The surface that this nanobody covered on its target, a peptidase M15C domain-containing protein, was helical, with a nonpolar centre and acidic and amide side chains around the rim. All structures and binding effects described here were inferred by computation, and none was measured.

Target sequence: MASLSDTQFDFLQDVYMLLACIMSQGWKVTFGEVARPIEMQEIYVRTGRSKTMNSQHIPRLAIDLNFFKPTPGGGTEYVCTKEAIQGFGDYWEGLNPKNSWGGNWNSFKDTPHFQRRR

Starting nanobody: EVQLVESGGGLVQPGGSLRLSCAASGFLFIIYIMSWVRQAPGKGLEWIGRIGPRGNTKYNPSLESLVTISRDNSKNTLYLQMNSLRAEDTATYYCARNPLGNFFGKDEFAFDVWGQGTTVTVSS

Predicted starting complex, target first:
């Protein structure tokens, strides 16, 4: 049985591969939320921003990413649709059976969100 | 320049085993899904299977019992182990690189880099 820190390290290695995949295709990407205190999760559930108290942001097994797609003029544009990010979500889920991208969820879709279940 | 170079082909008797290698250079091998494809003489391309960066594999169901794909990311090398070879396995075997962001695509042959191929002949 892997320790939490071993799982966190495996997750970090997958994040590295995901970021390299994104940037090698000319996309700009920035971090959104990484770690979330349990008290903030309680607020998110109460206000409807999250459906569950079991967020992988709490054990640091999730990250949010902001995506900026390259444009023909040499700049980038922010995108957040499932269709725009699908290739990266599929890449992430292909790295490990426990990896899940929020854009593929059947309910409460969350396209910035990349996680590893423990 | 990006290159894939297969090796390990040759003549093998029916029932035998063979291990093919694919040396990768000129790109960050560890982030790519890699595939093996074969082409029998006078036939079309047949997808053998793929392996993700972390070792997750998927195989053509008709070949699954005969093949094992592995990779050594420290050596930038992809492998195909073939067992219980039959005359129908005579083919040129190619390694190929899946484009980033399209590894679950419907077109198993839309690879952006191909090797030159290595020929396996299964004959008495």
């Amino acid at each position: 049985m892997a320790s939490l820190s071993d799982t966190q390290f495996d997750f970090l290695q997958d994040v590295y591969m995901l970021l390299a995949c994104i940037m090698s295709q000319g996309w700009k990407v920035t971090f959104g939320e990484v770690a979330r205190p349990i008290e903030m999760q309680e607020i998110y559930v109460r206000t409807g921003r999250s459906k569950t108290m079991n967020s992988q942001h709490i054990p640091r097994l999730a990250i949010d990413l902001n995506f900026f797609k390259p444009t023909p003029g040499g700049g980038t544009e922010y995108v957040c649709t499932k269709e725009a990010i699908q290739g990266f979500g599929d890449y992430w889920e292909g790295l490990n059976p426990k990896n899940s991208w929020g854009g593929n969820w059947n309910s409460f879709k969350d396209t910035p969100h990349f996680q590893r279940r423990r | 320049e990006v290159q894939l170079v297969e090796s390990g082909g040759g003549l093998v008797q029916p029932g035998g085993s063979l291990r093919l290698s694919c040396a990768a250079s000129g790109f960050l091998f560890i982030i790519y899904i890699m595939s093996w494809v074969r082409q029998a003489p006078g036939k079309g391309l047949e997808w053998i299977g793929r392996i993700g960066p972390r070792g997750n594999t998927k195989y053509n169901p008709s070949l699954e019992s005969l093949v094992t794909i592995s990779r050594d990311n420290s050596k930038n090398t992809l492998y195909l182990q073939m067992n219980s070879l039959r005359a129908e396995d005579t083919a040129t075997y190619y390694c190929a690189r899946n484009p980033l962001g399209n590894f679950f695509g419907k077109d198993e042959f839309a690879f952006d880099v191909w090797g030159q191929g290595t020929t396996v002949t299964v004959s008495s």

Numbering runs sequentially along each chain, without an antibody scheme. Initially, the binder's Ile31 (CDR1) lay against target Met17 and Ala20, its backbone hydrogen-bonded to target Tyr91. In CDR2, Pro53 touched target Met17 and Leu95, and Arg54 formed salt bridges with target Asp10 and Asp14. CDR3 contributed Leu100, Phe103 and Phe104. Each round edited the best binder so far, called the baseline.

## Round 1

Ile31 to Val and Leu100 to Asn gave a design predicted to bind worse. It could not be placed reliably on the target. Both edits removed nonpolar surface, which may have loosened the fit at target Met17 and Ala20, and at target Cys21 and Gln25, where Leu100 had rested.

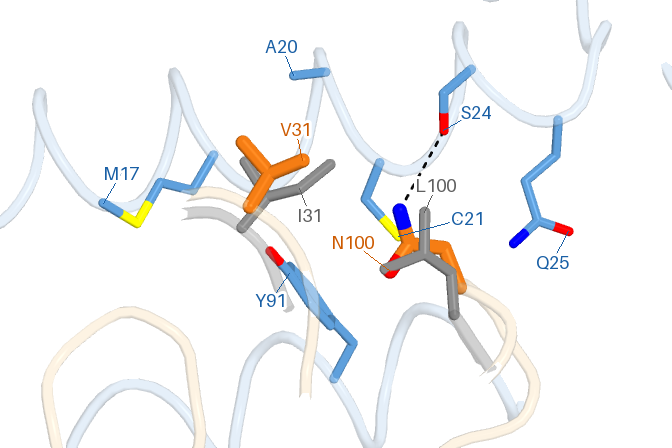
Ile31 to Val and Leu100 to Asn, with old side chains gray, new ones orange, and target residues including Met17, Cys21 and Tyr91 blue. Only one of the repeated predictions is pictured each time, with dashes for its possible hydrogen bonds; the discussion ignores those that don't recur across predictions.

## Round 2

With Ile30 to Phe, Leu100 to Ile, Gly101 to Phe and Phe104 to Leu, the design came out ahead in the prediction and became the baseline. Ile30 and Gly101 had only grazed the surface. Now Phe30 covered target Tyr16, Met17 and Ala20, and Phe101 covered target Gln25, Gly87 and Phe88. Ile100 sat against target Cys21 and Tyr91.

The new rings plausibly buried enough surface to outweigh the losses, which included position 104's contacts and binder Asn56's hydrogen bond to the target backbone, although no edit was tested alone.

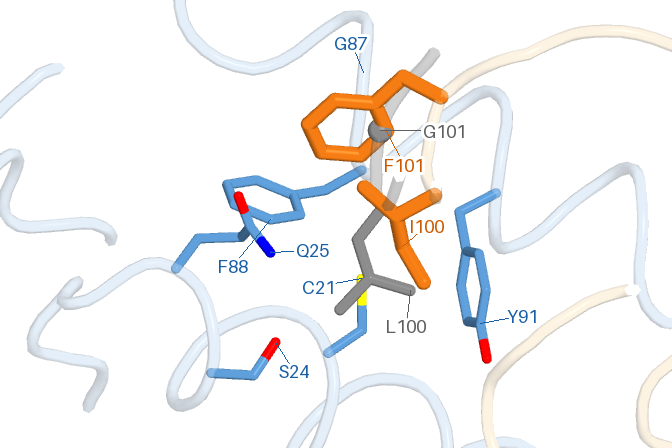
Leu100 to Ile and Gly101 to Phe beside target Cys21, Gln25, Phe88 and Tyr91.

## Round 3

Phe30 to Ser, Ile31 to Leu, Arg54 to Glu and Phe103 to Tyr came out far behind in the prediction. No dependable complex emerged. In the old arrangement, glutamate would have faced like charges on target Asp10 and Asp14, and serine could hardly have replaced a ring.

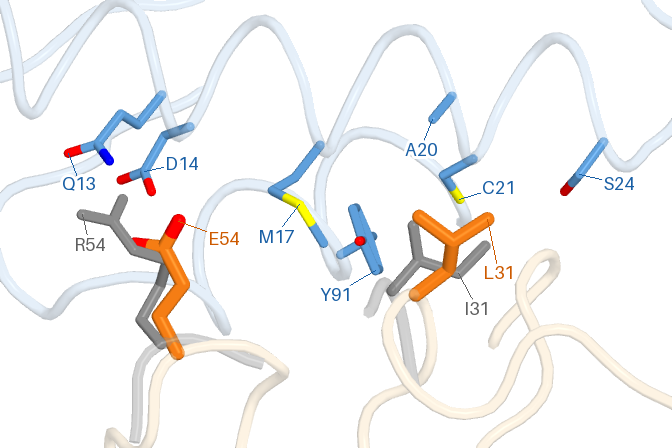
Ile31 to Leu and Arg54 to Glu with target Gln13, Asp14, Met17 and Tyr91.

## Round 4

A variant combining Phe30 to Val, Ile31 to Leu, Ile100 to Tyr and Phe103 to Tyr was predicted to bind far worse. Its placement was too uncertain to reveal new contacts. Reshaping both isoleucines may have spoiled the fit around target Cys21 and Tyr91.

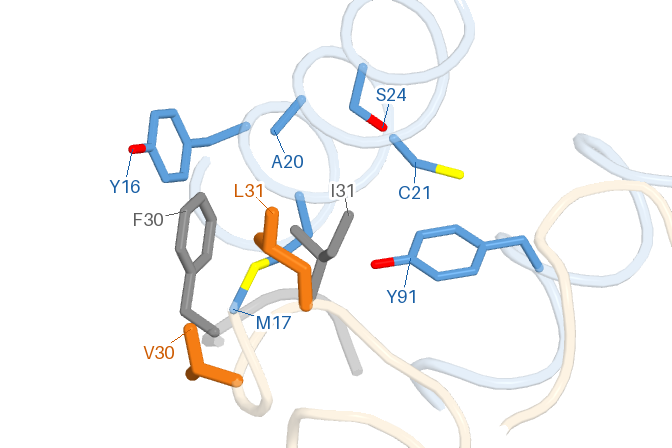
Ile31 to Leu and Phe30 to Val with target Tyr16, Met17, Ala20 and Tyr91.

## Round 5

Pro99 to Asp, Phe109 to Trp and Phe111 to Leu were together predicted to bind better, and were kept. None of these CDR3 positions touched the target consistently before or after. Binder Phe103 gained contact with target Gly94, while binder Pro53 left target Leu95. The loop may have settled differently, but the contacts gave no clear explanation.

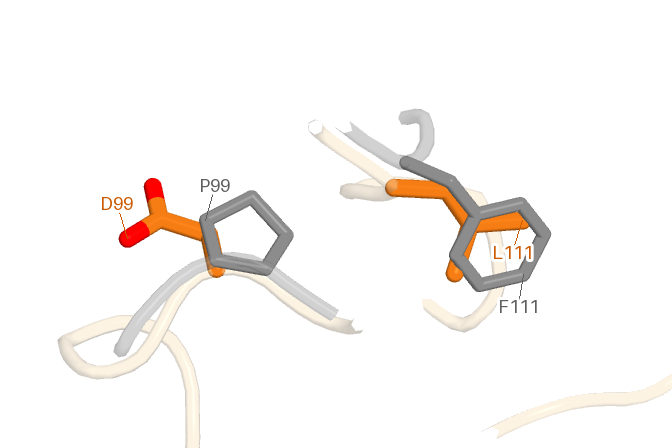
Pro99 to Asp and Phe111 to Leu, with no target residue near enough to draw.

## Round 6

The prediction put Leu28 to Met, Pro53 to Ile, Arg54 to Tyr and Phe103 to Trp behind the baseline. Tyr54 hydrogen-bonded to target Asp14 but could not reproduce arginine's salt bridges. Trp103 kept target Gly94 while losing Tyr91 and Leu95. These losses apparently outweighed the contacts that Met28 made with target Ala20 and Ile53 with target Leu95.

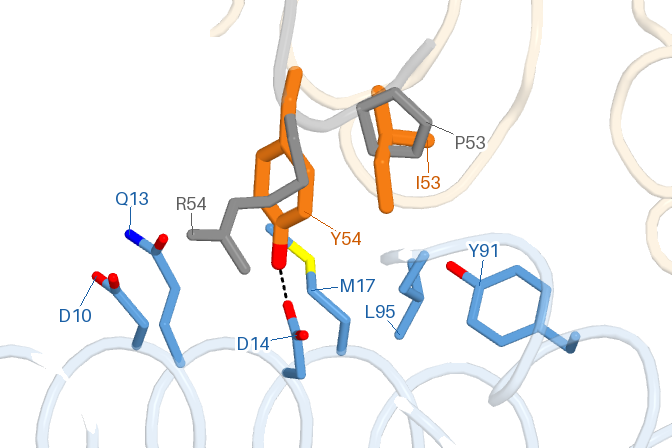
Arg54 to Tyr and Pro53 to Ile near target Asp10, Asp14, Met17 and Leu95.

## Round 7

After Phe30 to Val, Ile31 to Val and Arg54 to Gln, the nanobody was predicted to bind far worse. Val31 preserved its predecessor's contacts, but Val30 reached only target Met17, and neutral Gln54 offered just a hydrogen bond to target Asp14. Lost aromatic coverage and charge pairing were the likely costs.

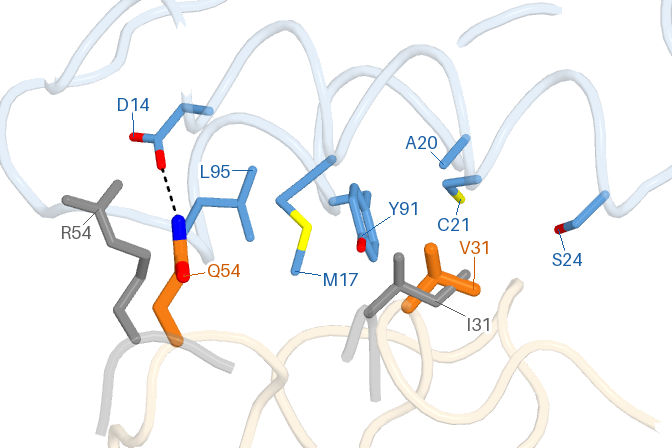
Ile31 to Val and Arg54 to Gln with target Asp14, Ala20, Cys21 and Tyr91.

## Round 8

Pro53 to Met with Arg54 to Tyr fell far behind in the prediction. The nanobody adopted a different orientation, with Met53 against target Gln25, Gly87 and Phe88, and Tyr54 against target Trp27 and Phe88. The original pair, with its salt bridges, may therefore have helped to orient the binder.

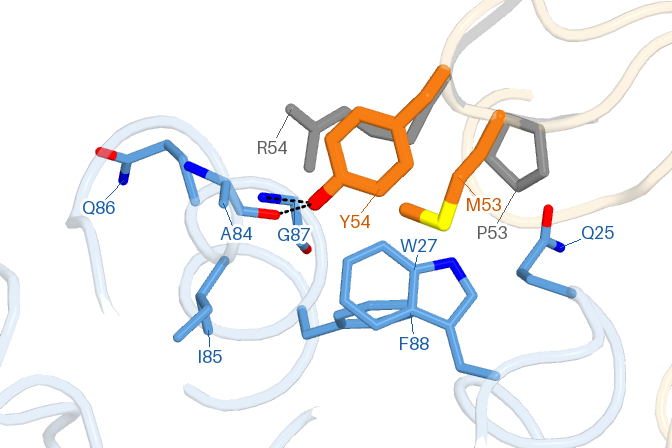
Arg54 to Tyr and Pro53 to Met near target Gln25, Trp27 and Phe88, with the old binder laid onto the new pose.

## Round 9

Leu28 to Phe, Pro53 to Arg, Arg54 to Tyr and Phe101 to Asp produced a design predicted to bind far worse. No trustworthy arrangement was found. An arginine next door did not rescue the variant, and aspartate probably suited the patch around target Phe88 poorly.

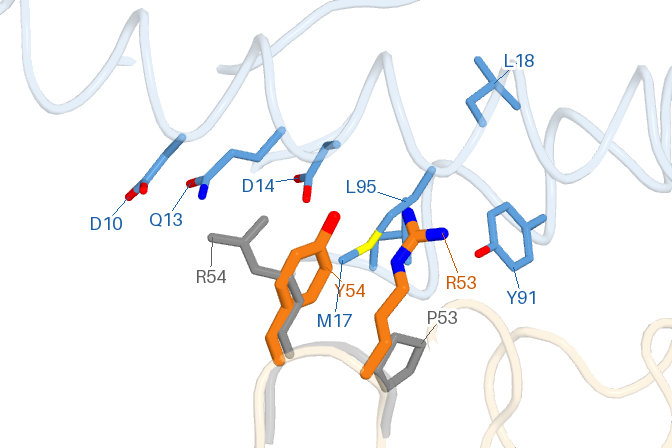
Arg54 to Tyr and Pro53 to Arg, laid onto the earlier design's pose, near target Asp10, Asp14 and Met17.

## Round 10

Asn102 to Asp and Phe103 to Leu came out about level in the prediction, and the baseline stood. Leucine met target Tyr91, Gly94 and Leu95 as phenylalanine had, suggesting that this site did not require a ring. Position 102 stayed without a steady partner, and binder Leu104 reached target Gly94.

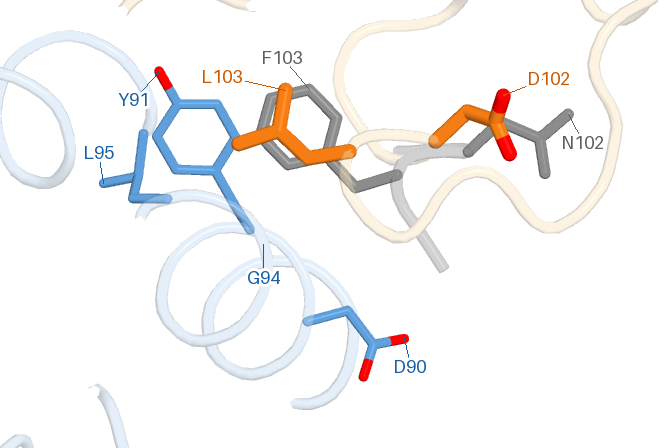
Phe103 to Leu and Asn102 to Asp with target Asp90, Tyr91, Gly94 and Leu95.

## Round 11

Pairing Lys58 to Asp with Asn102 to Asp gave a new baseline, predicted to bind better. Neither position 58 in CDR2 nor position 102 in CDR3 engaged the target steadily in either form, so the contacts left the gain unexplained.

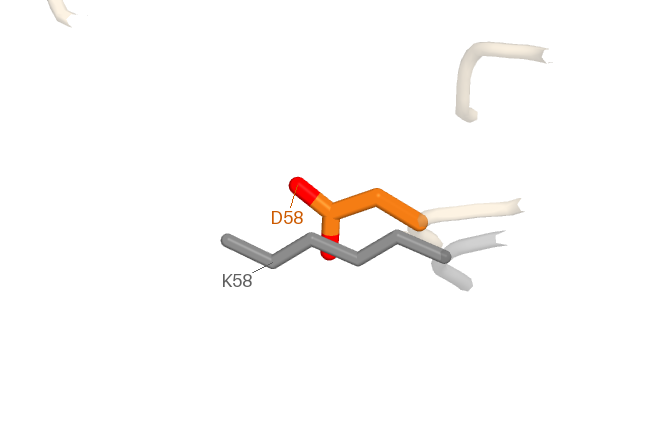
Lys58 to Asp, with no target residue within drawing range.

## Round 12

Phe30 to Val, Ile31 to Val, Pro53 to Phe and Asn98 to Asp finished far behind in the prediction. The binding geometry was unresolved. Smaller CDR1 side chains may have uncovered target Ala20, while a ring at position 53 could have crowded target Met17.

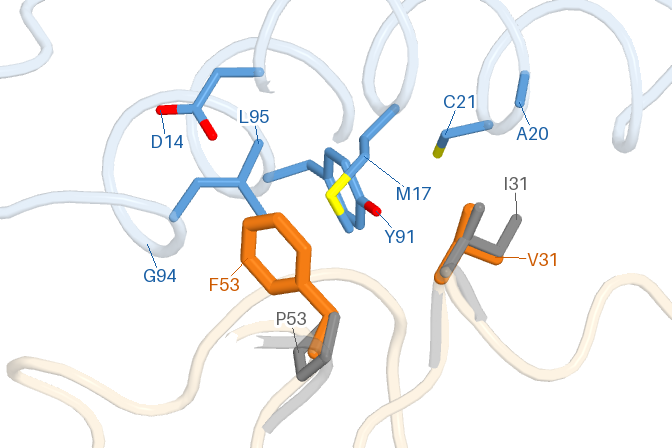
Ile31 to Val and Pro53 to Phe, laid onto the earlier design's pose, with target Met17, Ala20 and Tyr91.

## Round 13

With Ile33 to Ala, Phe103 to Leu, Lys106 to Arg and Glu108 to Arg, the design came out ahead in the prediction and was carried forward. Arg106 formed a salt bridge with target Asp90, where lysine had made no lasting contact. Leu103 kept the ring's partners, binder Leu104 gained target Gly94, and binder Arg54 hydrogen-bonded to target Gln13. Positions 33 and 108 had no steady partners. Arginine's longer reach toward the acidic rim plausibly helped, though its effect was not isolated.

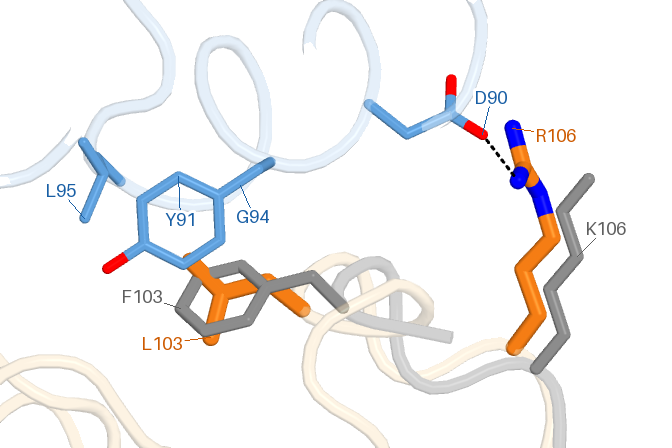
Phe103 to Leu and Lys106 to Arg beside target Asp90, Tyr91, Gly94 and Leu95.

## Round 14

The combination of Phe30 to Val, Ile31 to Leu, Leu103 to His and Arg106 to Asn was predicted to bind far worse. Val30 merely brushed target Met17, Leu31 traded target Cys21 for Met17, and the more polar His103 retained only target Tyr91. Asn106 lost the salt bridge. Both nonpolar fit and charge pairing seemed to suffer.

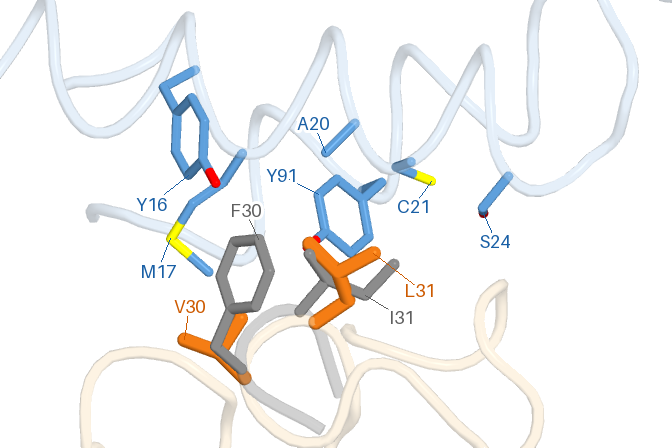
Ile31 to Leu and Phe30 to Val near target Tyr16, Met17, Ala20 and Cys21.

## Round 15

Ile31 to Val and Phe101 to Leu came out far behind in the prediction. Val31 kept its backbone hydrogen bond but no longer reached target Cys21, and Leu101 lost the ring's hold on target Gln25, Gly87 and Phe88. Both replacements were nonpolar, which suggested that size and shape mattered too.

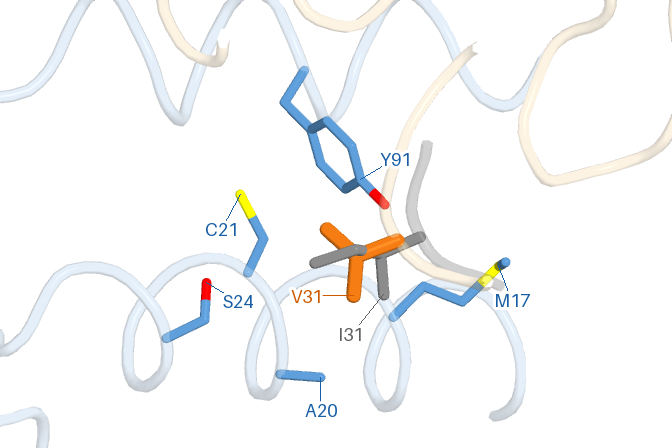
Ile31 to Val with target Met17, Ala20, Cys21, Ser24 and Tyr91.

## The resulting design

The best design overall came from round 13 and also carried the edits of rounds 2, 5 and 11. It was predicted to bind far better than the starting nanobody, with a confidently modelled interface.

Final nanobody: EVQLVESGGGLVQPGGSLRLSCAASGFLFFIYAMSWVRQAPGKGLEWIGRIGPRGNTDYNPSLESLVTISRDNSKNTLYLQMNSLRAEDTATYYCARNDIFDLLGRDRWALDVWGQGTTVTVSS

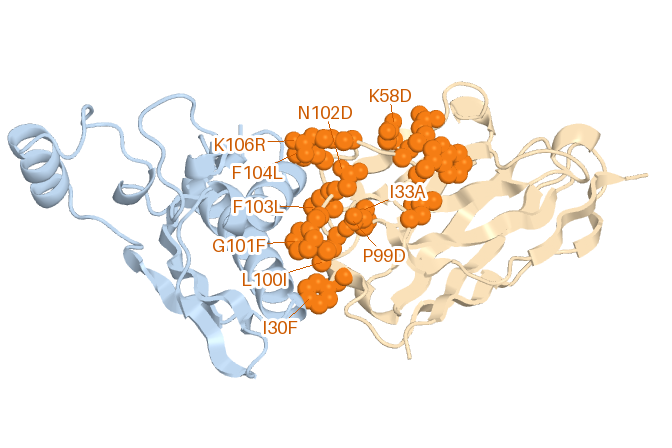
The whole final complex, with the target pale blue, the binder pale orange and side chains that differ from the start as orange spheres.

The predictions favored close nonpolar coverage of the target's helices: binder Phe30 over target Tyr16, Met17 and Ala20, binder Phe101 over target Gln25, Gly87 and Phe88, and isoleucines at binder positions 31 and 100 around target Cys21 and Tyr91. Binder Pro53 rested on target Met17, while leucine or phenylalanine served at binder position 103, alongside Leu104, near target Gly94. At the acidic rim they favored arginines, with binder Arg54 facing target Asp10 and Asp14, and binder Arg106 facing target Asp90.

They disfavored designs that shrank the binder's rings at 30 or 101, replaced Ile31 or Pro53, or removed either arginine's positive charge. Because edits always came in groups, these preferences were better supported as a pattern than as rules for single residues.